A tyrosine offers its broad ring at one end of the binding site on this target, a bacterial four helix bundle protein. A 74-residue minibinder was varied against that site in a ranked series, one substitution per step, with each variant compared with the working design, the best up to that point. Every structure was predicted and every effect derived by comparing computed interfaces; nothing was measured.

Target sequence: MPFLFENLKVYQKAIVFADEASTLTEDFRRGTCYLADQLNRASLSIAANIAEGNNRFQKADRIHFFRIARGSAFECVSIIELCKRKQLISEEVCSKFKENLDEIGKMLTGLIQFK

Starting binder: GPTEEDYKDGLKEFSDHAKIAGEALEAGEITAEDVAIILGIARKLFKRRFPDADVESLPDYRRAEELRREAERQ

Computed backbone of the complex, before any changes:
């Protein structure tokens, strides 16, 4: 089943976010790689679960995967906040990433609630 | 802890990322560059935990890479 336009836009944003998170974490110092790994895993999970939901015929299945994707976006917010607290990223970078995650989360909420 | 089971779970997780990306590319839903991004992150993440893993021989990875390379030639 092809992507709906709205699903495709949020999928593309999730891939862009994962790429940016991967770049951000390449500079993390030794001893903090666990945060890099957690962020990269959670960011990939956003995209993967959007794709899984899009491939489901039944509405309940689609909503299930979109909720998992949104949960992964919330997880990324928590990890980004911790990275800021550990001074791995600036407040400005933290705010930028959280804004992108907020948009992804709101788009997923719209998909969950629409049908 | 049960590192062998964690390793097998990690391989399945990596293989699932490759399969999902390859299928999305084959359906025309994402680009070859998108697949490269996804596979690169997944491979980096897995190899940091399991440096000796042979992820490049996994069937889902090889299929996704074949599809990506084909899409780049077109």
């Amino acid at each position: 089943m092809p992507f709906l336009f709205e699903n495709l836009k949020v999928y593309q944003k999730a891939i862009v976010f994962a790429d940016e998170a991967s770049t951000l974490t390449e500079d993390f110092r030794r001893g903090t790689c666990y945060l890099a790994d957690q962020l990269n895993r959670a960011s990939l999970s956003i995209a993967a679960n959007i794709a899984e939901g899009n491939n489901r015929f039944q509405k309940a299945d689609r909503i299930h995967f979109f909720r998992i994707a949104r949960g992964s976006a919330f997880e990324c917010v928590s990890i980004i906040e911790l990275c800021k607290r550990k001074q791995l990223i600036s407040e400005e970078v933290c705010s930028k990433f959280k804004e992108n995650l907020d948009e992804i989360g709101k788009m997923l909420t719209g998909l969950i609630q629409f049908k | 802890g049960p590192t062998e089971e964690d390793y097998k779970d990690g391989l399945k997780e990596f293989s699932d990322h490759a399969k999902i990306a390859g299928e999305a590319l084959e359906a025309g839903e994402i680009t070859a560059e998108d697949v490269a991004i996804i596979l690169g992150i997944a491979r980096k993440l897995f190899k940091r935990r399991f440096p000796d893993a042979d992820v490049e021989s996994l069937p889902d990875y090889r299929r996704a890479e074949e599809l990506r390379r084909e899409a780049e030639r077109q």

The first step changed Lys44 to Glu in the binder's second helix, where the lysine hydrogen bonded to the target's Ser22. With Glu44 in place, the target was predicted to be engaged far worse than by the starting design. The variant had no reliable pose. Glutamate cannot donate a hydrogen bond as lysine does, and the nearby target Glu26 may have repelled it.

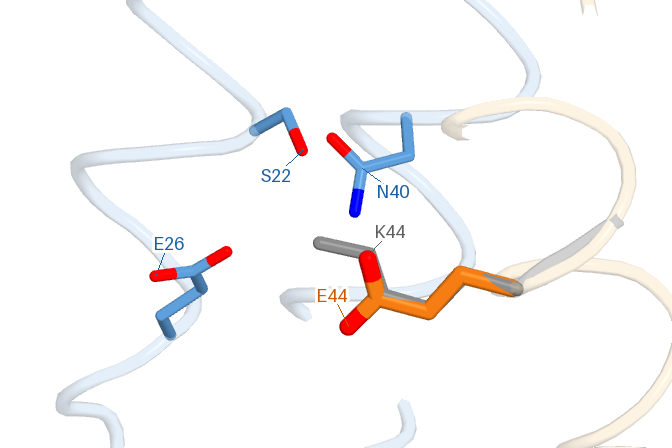
Lys44 to Glu, laid onto the earlier pose, with the old side chain gray, the new one orange and target Ser22, Glu26 and Asn40 blue. Dashes in these pictures mark polar contacts in a single prediction; the text counts only contacts that most of the models share.

Next came Leu45 to Met, at a binder position resting against target Asp37, Asn40 and Arg41. With this substitution applied, predicted binding was greatly reduced. Methionine kept Asn40 and Arg41 but lost Asp37, and the binder's Arg48 moved its packing from Asp37 to target Cys33. Branched leucine probably fitted this patch better than a flexible, unbranched chain.

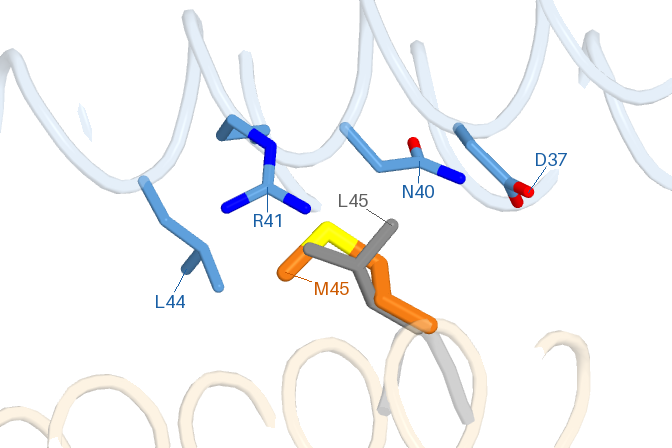
Leu45 to Met, with target Asp37, Asn40, Arg41 and Leu44.

Ile38 to Met replaced a second-helix residue that lay against target Ile15. The change sharply decreased the binder's computed affinity. No dependable placement emerged, which suggested that being hydrophobic was not enough here and that shape also mattered.

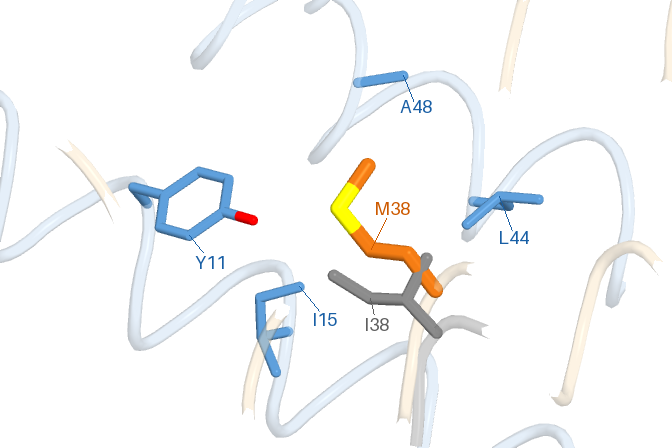
Ile38 to Met, with target Tyr11, Ile15, Leu44 and Ala48.

In the binder's loop, Glu29 to Tyr altered a residue that touched target Phe3. With Tyr29 in place, the target was engaged about as well as by the working design in the prediction, and the substitution was not kept. The ring met target Leu8 and Tyr11 instead of Phe3, apparently an even trade.

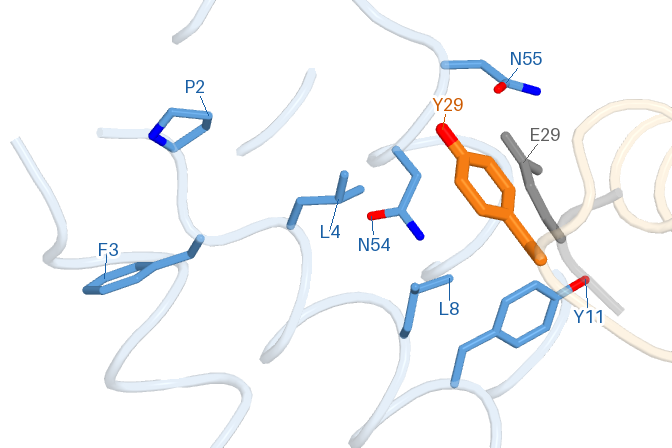
Glu29 to Tyr, with target Pro2, Phe3, Leu4, Leu8, Tyr11, Asn54 and Asn55.

The following step changed Ile41 to Trp, where the second helix nestled among target Ala18, Ser22, Asn40 and Leu44. With tryptophan there, binding was expected to be much weaker. The binder could not be placed with confidence, plausibly because the indole was too large for the space isoleucine had filled.

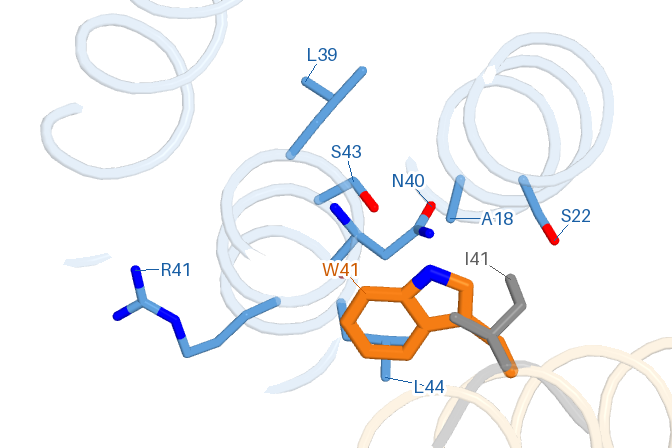
Ile41 to Trp, laid onto the earlier pose, with target residues including Ala18, Ser22, Asn40 and Leu44.

Arg48 to His removed a binder side chain that both leaned on target Asp37 and formed a salt bridge with it. This change lowered predicted affinity by a wide margin. The pose became uncertain; histidine, shorter and mostly uncharged, was unlikely to preserve the ion pair.

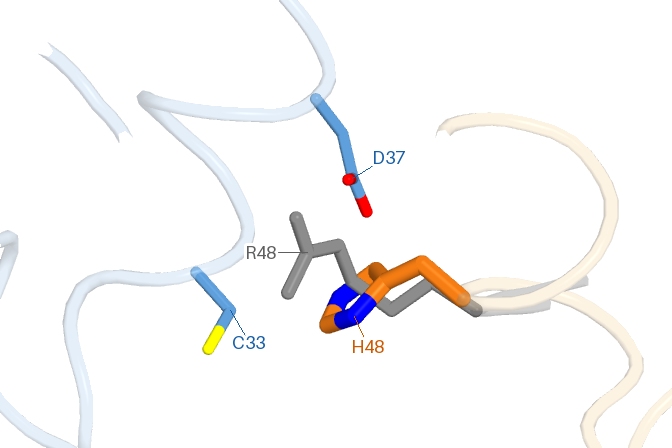
Arg48 to His, with target Cys33 and Asp37.

Early in the second helix, Asp34 to Lys reversed the charge of a residue in contact with target Ile15. With Lys34 in place, the target was predicted to be engaged better, and this variant became the working design. Lysine retained Ile15 while packing against target Gln12 and hydrogen bonding to it, and the binder's Glu29 gained contact with target Tyr11. The longer aliphatic stem probably suited Ile15 while carrying the charged tip toward a polar partner.

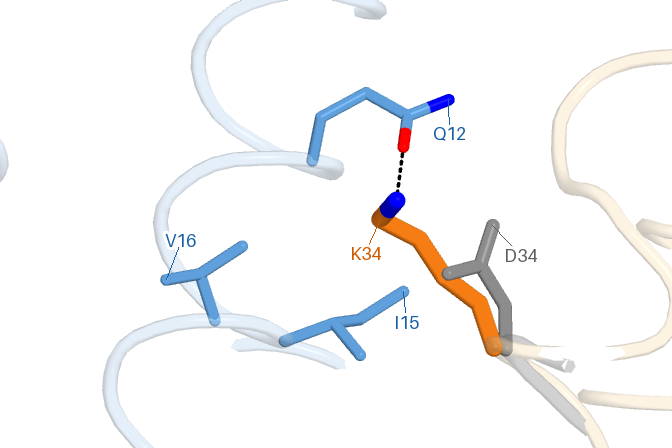
Asp34 to Lys, with target Gln12, Ile15 and Val16.

Glu13 to Arg reversed a charge in the binder's first helix, where the glutamate of the working design formed a salt bridge with target Arg41. With this substitution applied, modelled binding fell steeply. No trustworthy pose remained, as might follow from turning an attractive pair into a meeting of positive charges.

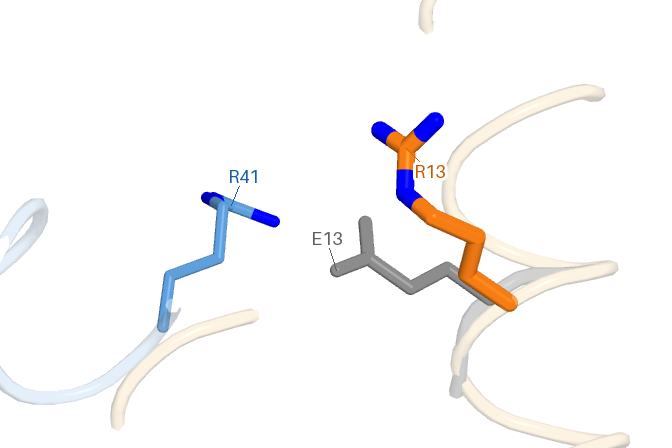
Glu13 to Arg, laid onto the earlier pose, with target Arg41.

Ile41 to Met returned to the binder position surrounded by target Ala18, Ser22, Asn40 and Leu44. The change greatly decreased expected affinity and left the binder's placement in doubt. Methionine is close to isoleucine in volume, so bulk alone could not explain this position's sensitivity; the compact, branched shape seemed to count.

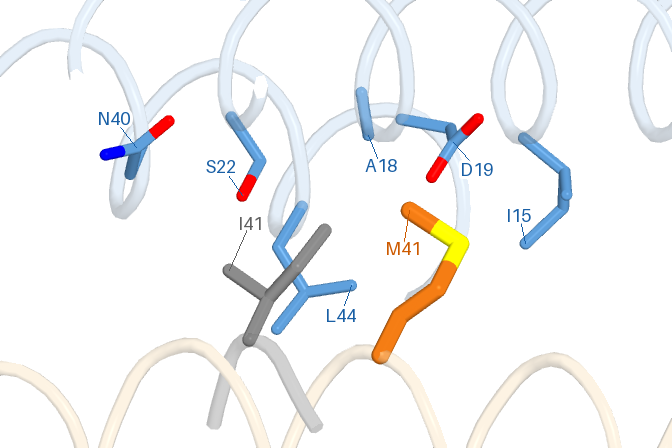
Ile41 to Met, with target Ile15, Ala18, Asp19, Ser22, Asn40 and Leu44.

Ala24 to Leu enlarged a first-helix residue that sat against target Tyr11. With Leu24 in place, computed engagement of the target was far poorer than for the working design. Leucine touched both Tyr11 and target Phe3, but the binder's Glu29 left target Leu8 and Tyr11 for Pro2 and Phe3, hydrogen bonding to the latter's backbone. Binder Ile20 also lost target Ala48. The extra bulk likely disturbed the close fit around the tyrosine.

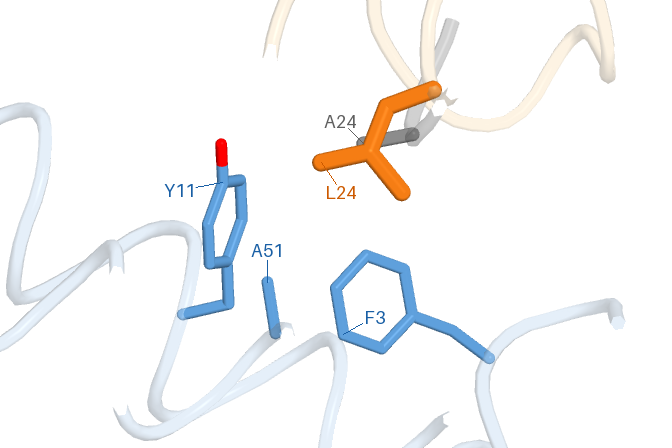
Ala24 to Leu, with target Phe3, Tyr11 and Ala51.

Glu29 to Gln neutralized the loop residue, which by then lay against target Leu8 and Tyr11 and made a backbone hydrogen bond to target Gln12. With this substitution applied, predicted binding was enhanced, and Gln29 joined Lys34 in the working design. Glutamine kept those contacts and added a hydrogen bond to target Asn55. An amide can donate as well as accept hydrogen bonds, which may have suited this spot without changing the fit.

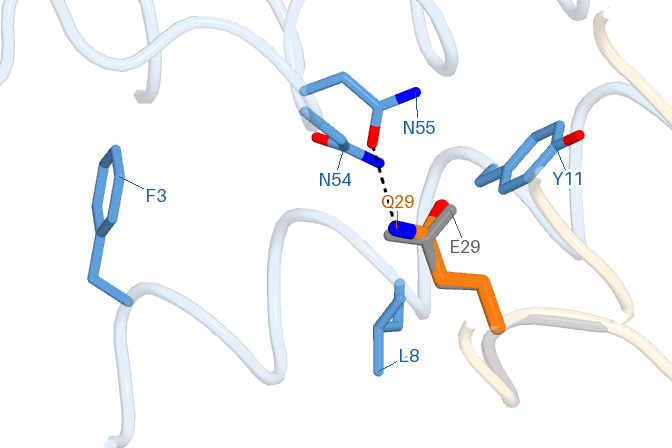
Glu29 to Gln, with target Phe3, Leu8, Tyr11, Asn54 and Asn55.

Glu13 to Gln made the same exchange at the binder's salt bridge to target Arg41. The change cut modelled affinity severely. Glutamine touched target Ala48 instead, and the pose shifted: binder Ile20 gained target Ala51, binder Ala24 and Gln29 left target Tyr11, and the backbone bond to target Gln12 disappeared. The ion pair seemed to help hold the whole binder in register.

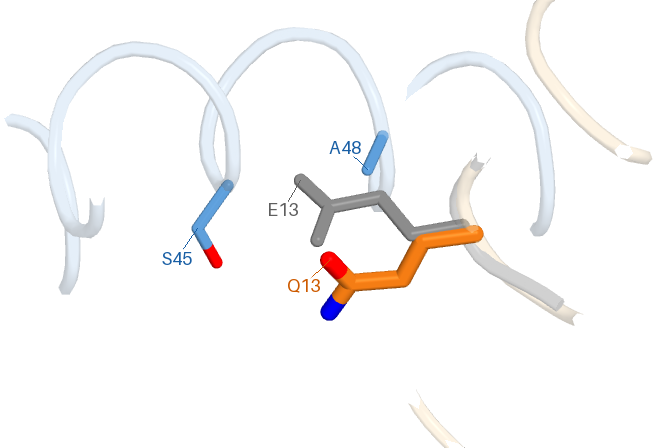
Glu13 to Gln, with the old binder laid onto the new pose and target Ser45 and Ala48 drawn.

Ile41 to Phe put a ring where the binder's isoleucine met target Ala18, Ser22, Asn40 and Leu44. With Phe41 in place, the target was expected to be engaged far worse. There was no convincing pose, consistent with a space that suited isoleucine's shape over either rings or a longer chain.

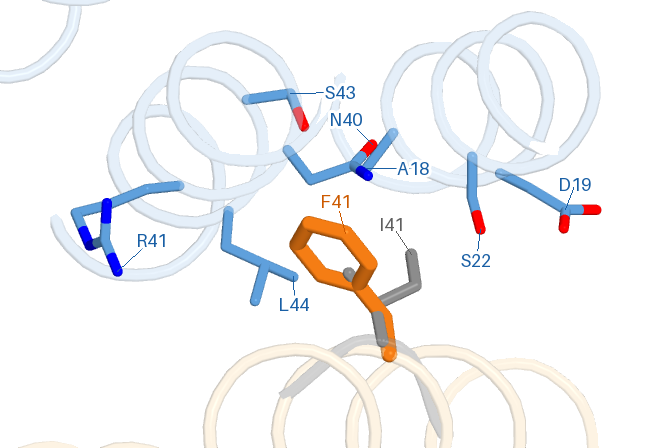
Ile41 to Phe, laid onto the earlier pose, with target residues including Ala18, Ser22, Asn40 and Leu44.

Ile38 to Val trimmed a binder side chain adjoining target Ile15. With this substitution applied, predicted binding was roughly maintained, and the working design kept isoleucine. Valine still reached Ile15, while binder Ile30 picked up packing with Ile15 and binder Lys34 with target Gln12. Unlike methionine, valine branches next to the backbone as isoleucine does, which may explain the tolerance.

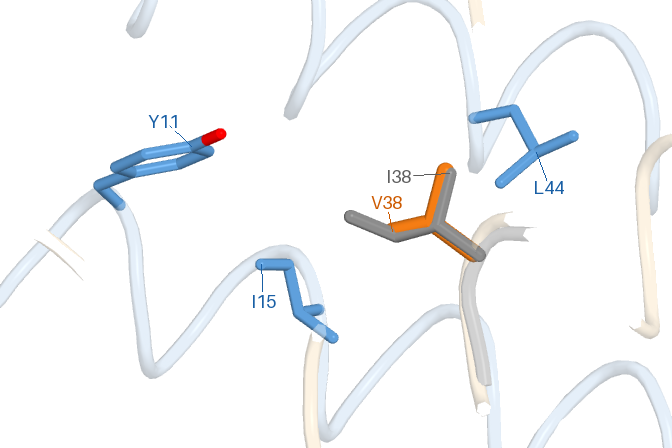
Ile38 to Val, with target Tyr11, Ile15 and Leu44.

Ile37 to Lys introduced a charge where the second helix contacted target Ile15 and Asp19. The change strongly decreased computed affinity. The complex was too uncertain to show new contacts. Any attraction to Asp19 presumably failed to make up for the loss of a branched nonpolar surface beside Ile15.

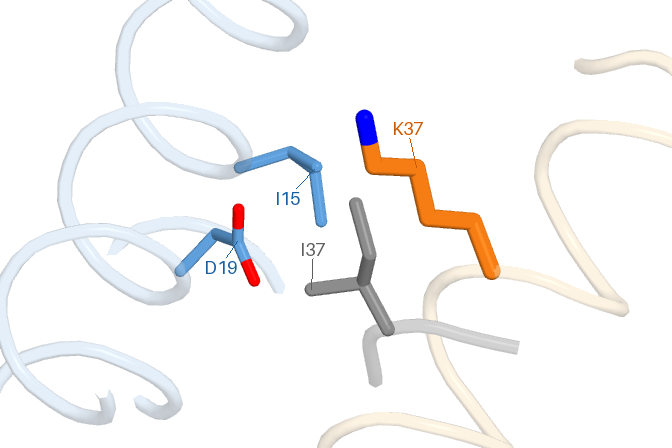
Ile37 to Lys, with target Ile15 and Asp19.

Phe46 to Leu changed a second-helix residue with no consistent contact with the target. With Leu46 in place, the target was predicted to be engaged better than by the working design, and the substitution was carried forward. Leucine made no lasting target contact either, and binder Ile41 lost its packing with target Asn40. The contacts did not explain the gain, though altered packing within the binder was a possibility.

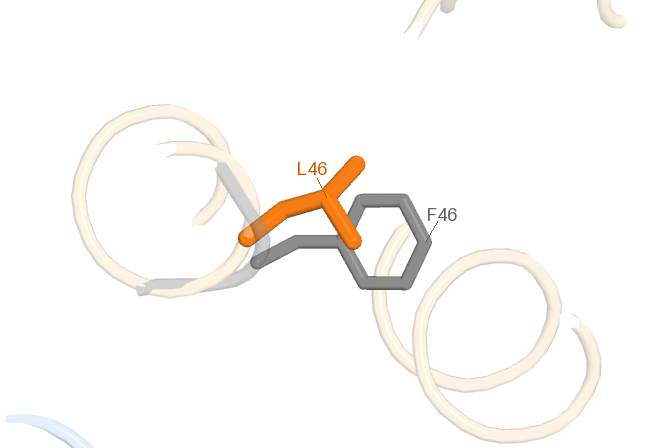
Phe46 to Leu, with no target residue close enough to be drawn.

Ile30 to Met lengthened a loop residue resting on target Tyr11. With methionine there, modelled binding was much reduced. Met30 kept Tyr11 and added target Ile15, but binder Ala24 and Gln29 both lost the tyrosine. Binder Ile20 exchanged target Glu52 for Ala51, and binder Ile41 gained target Asp19. The longer chain may have crowded its neighbours off the ring.

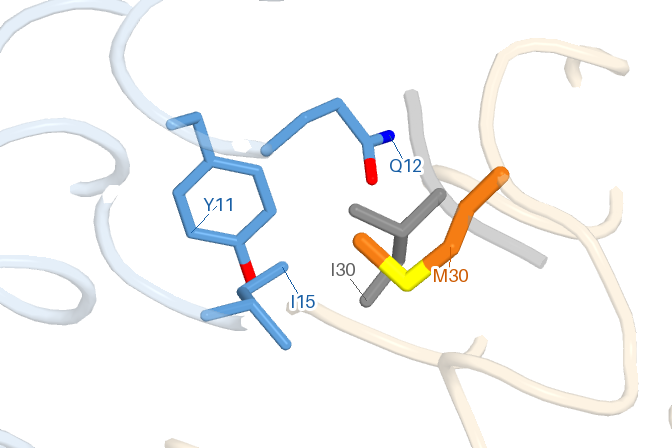
Ile30 to Met, with target Tyr11, Gln12 and Ile15.

At the end of the first helix, Ala27 to Lys replaced a residue with no regular partner on the target. The change left expected affinity about the same and was not adopted. Lysine hydrogen bonded to target Asn55 and binder Ile41 regained target Asn40, but binder Gln29 lost target Tyr11, so gains and losses perhaps cancelled.

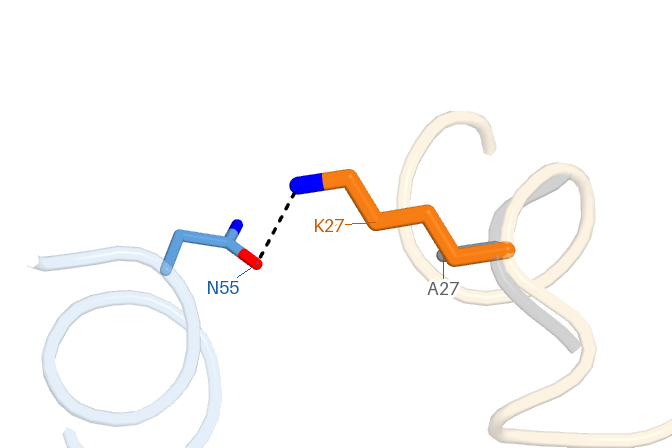
Ala27 to Lys, with target Asn55.

Glu13 to Lys again replaced the binder's salt-bridge partner for target Arg41. With Lys13 in place, predicted engagement was far worse than for the working design. Lysine found no stable partner, binder Gln29 lost target Tyr11, and binder Ile37 lost target Ile15. Together with the arginine and glutamine variants, this pointed to a need for negative charge here.

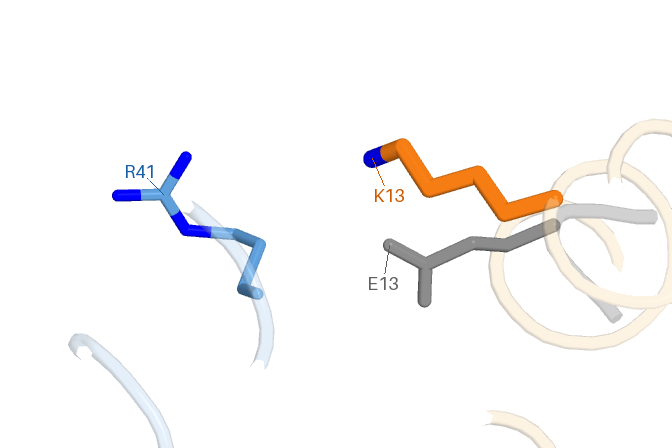
Glu13 to Lys, with target Arg41.

The best design of the series combined Asp34 to Lys, Glu29 to Gln and Phe46 to Leu. It ranked far above the start in predicted binding, and its interface was modelled with confidence.

Final binder: GPTEEDYKDGLKEFSDHAKIAGEALEAGQITAEKVAIILGIARKLLKRRFPDADVESLPDYRRAEELRREAERQ

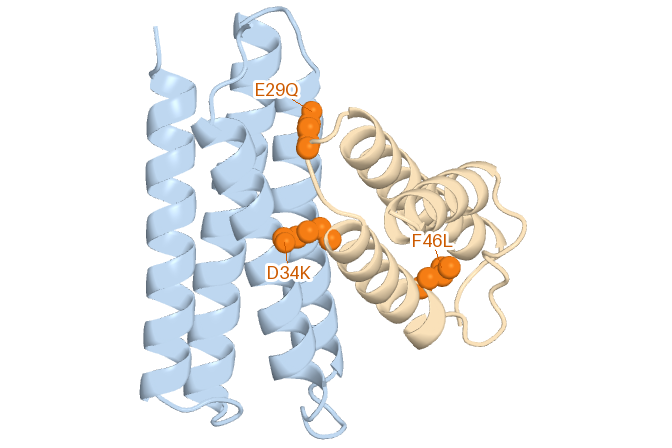
The whole final complex, with the target pale blue, the binder pale orange and the side chains that differ from the start as orange spheres.

For this target, the predictions favored a closely fitted nonpolar centre with charged partners beside it. The binder's second helix supplied much of that centre, with Ile37 and Ile38 against target Ile15, Ile41 among target Ala18, Ser22 and Leu44, and Leu45 across target Asp37, Asn40 and Arg41. Branched aliphatic side chains were preferred throughout, and valine served about as well at binder position 38. The final salt bridges joined binder Glu13 to target Arg41, binder Lys44 to target Glu26, and binder Arg48 to target Asp37, arguing for an acid at the first position and long basic side chains at the others.

Around target Tyr11, the predictions favored a small Ala24, a branched Ile30 and a neutral, polar Gln29 on the binder. They also preferred lysine to aspartate at binder position 34 and leucine to phenylalanine at 46. The hydrogen bonds first seen with Lys34 and Gln29 were absent from the final model, so they should not be treated as requirements. Binder His17 lay against target Leu44, and binder Ile20 against target Ala48 and Glu52, but neither was varied. The substitutions to avoid, on this computed evidence, were those that removed or reversed a paired charge, added bulk at binder position 24 or 41, put lysine at 37, or exchanged a branched interface side chain for methionine.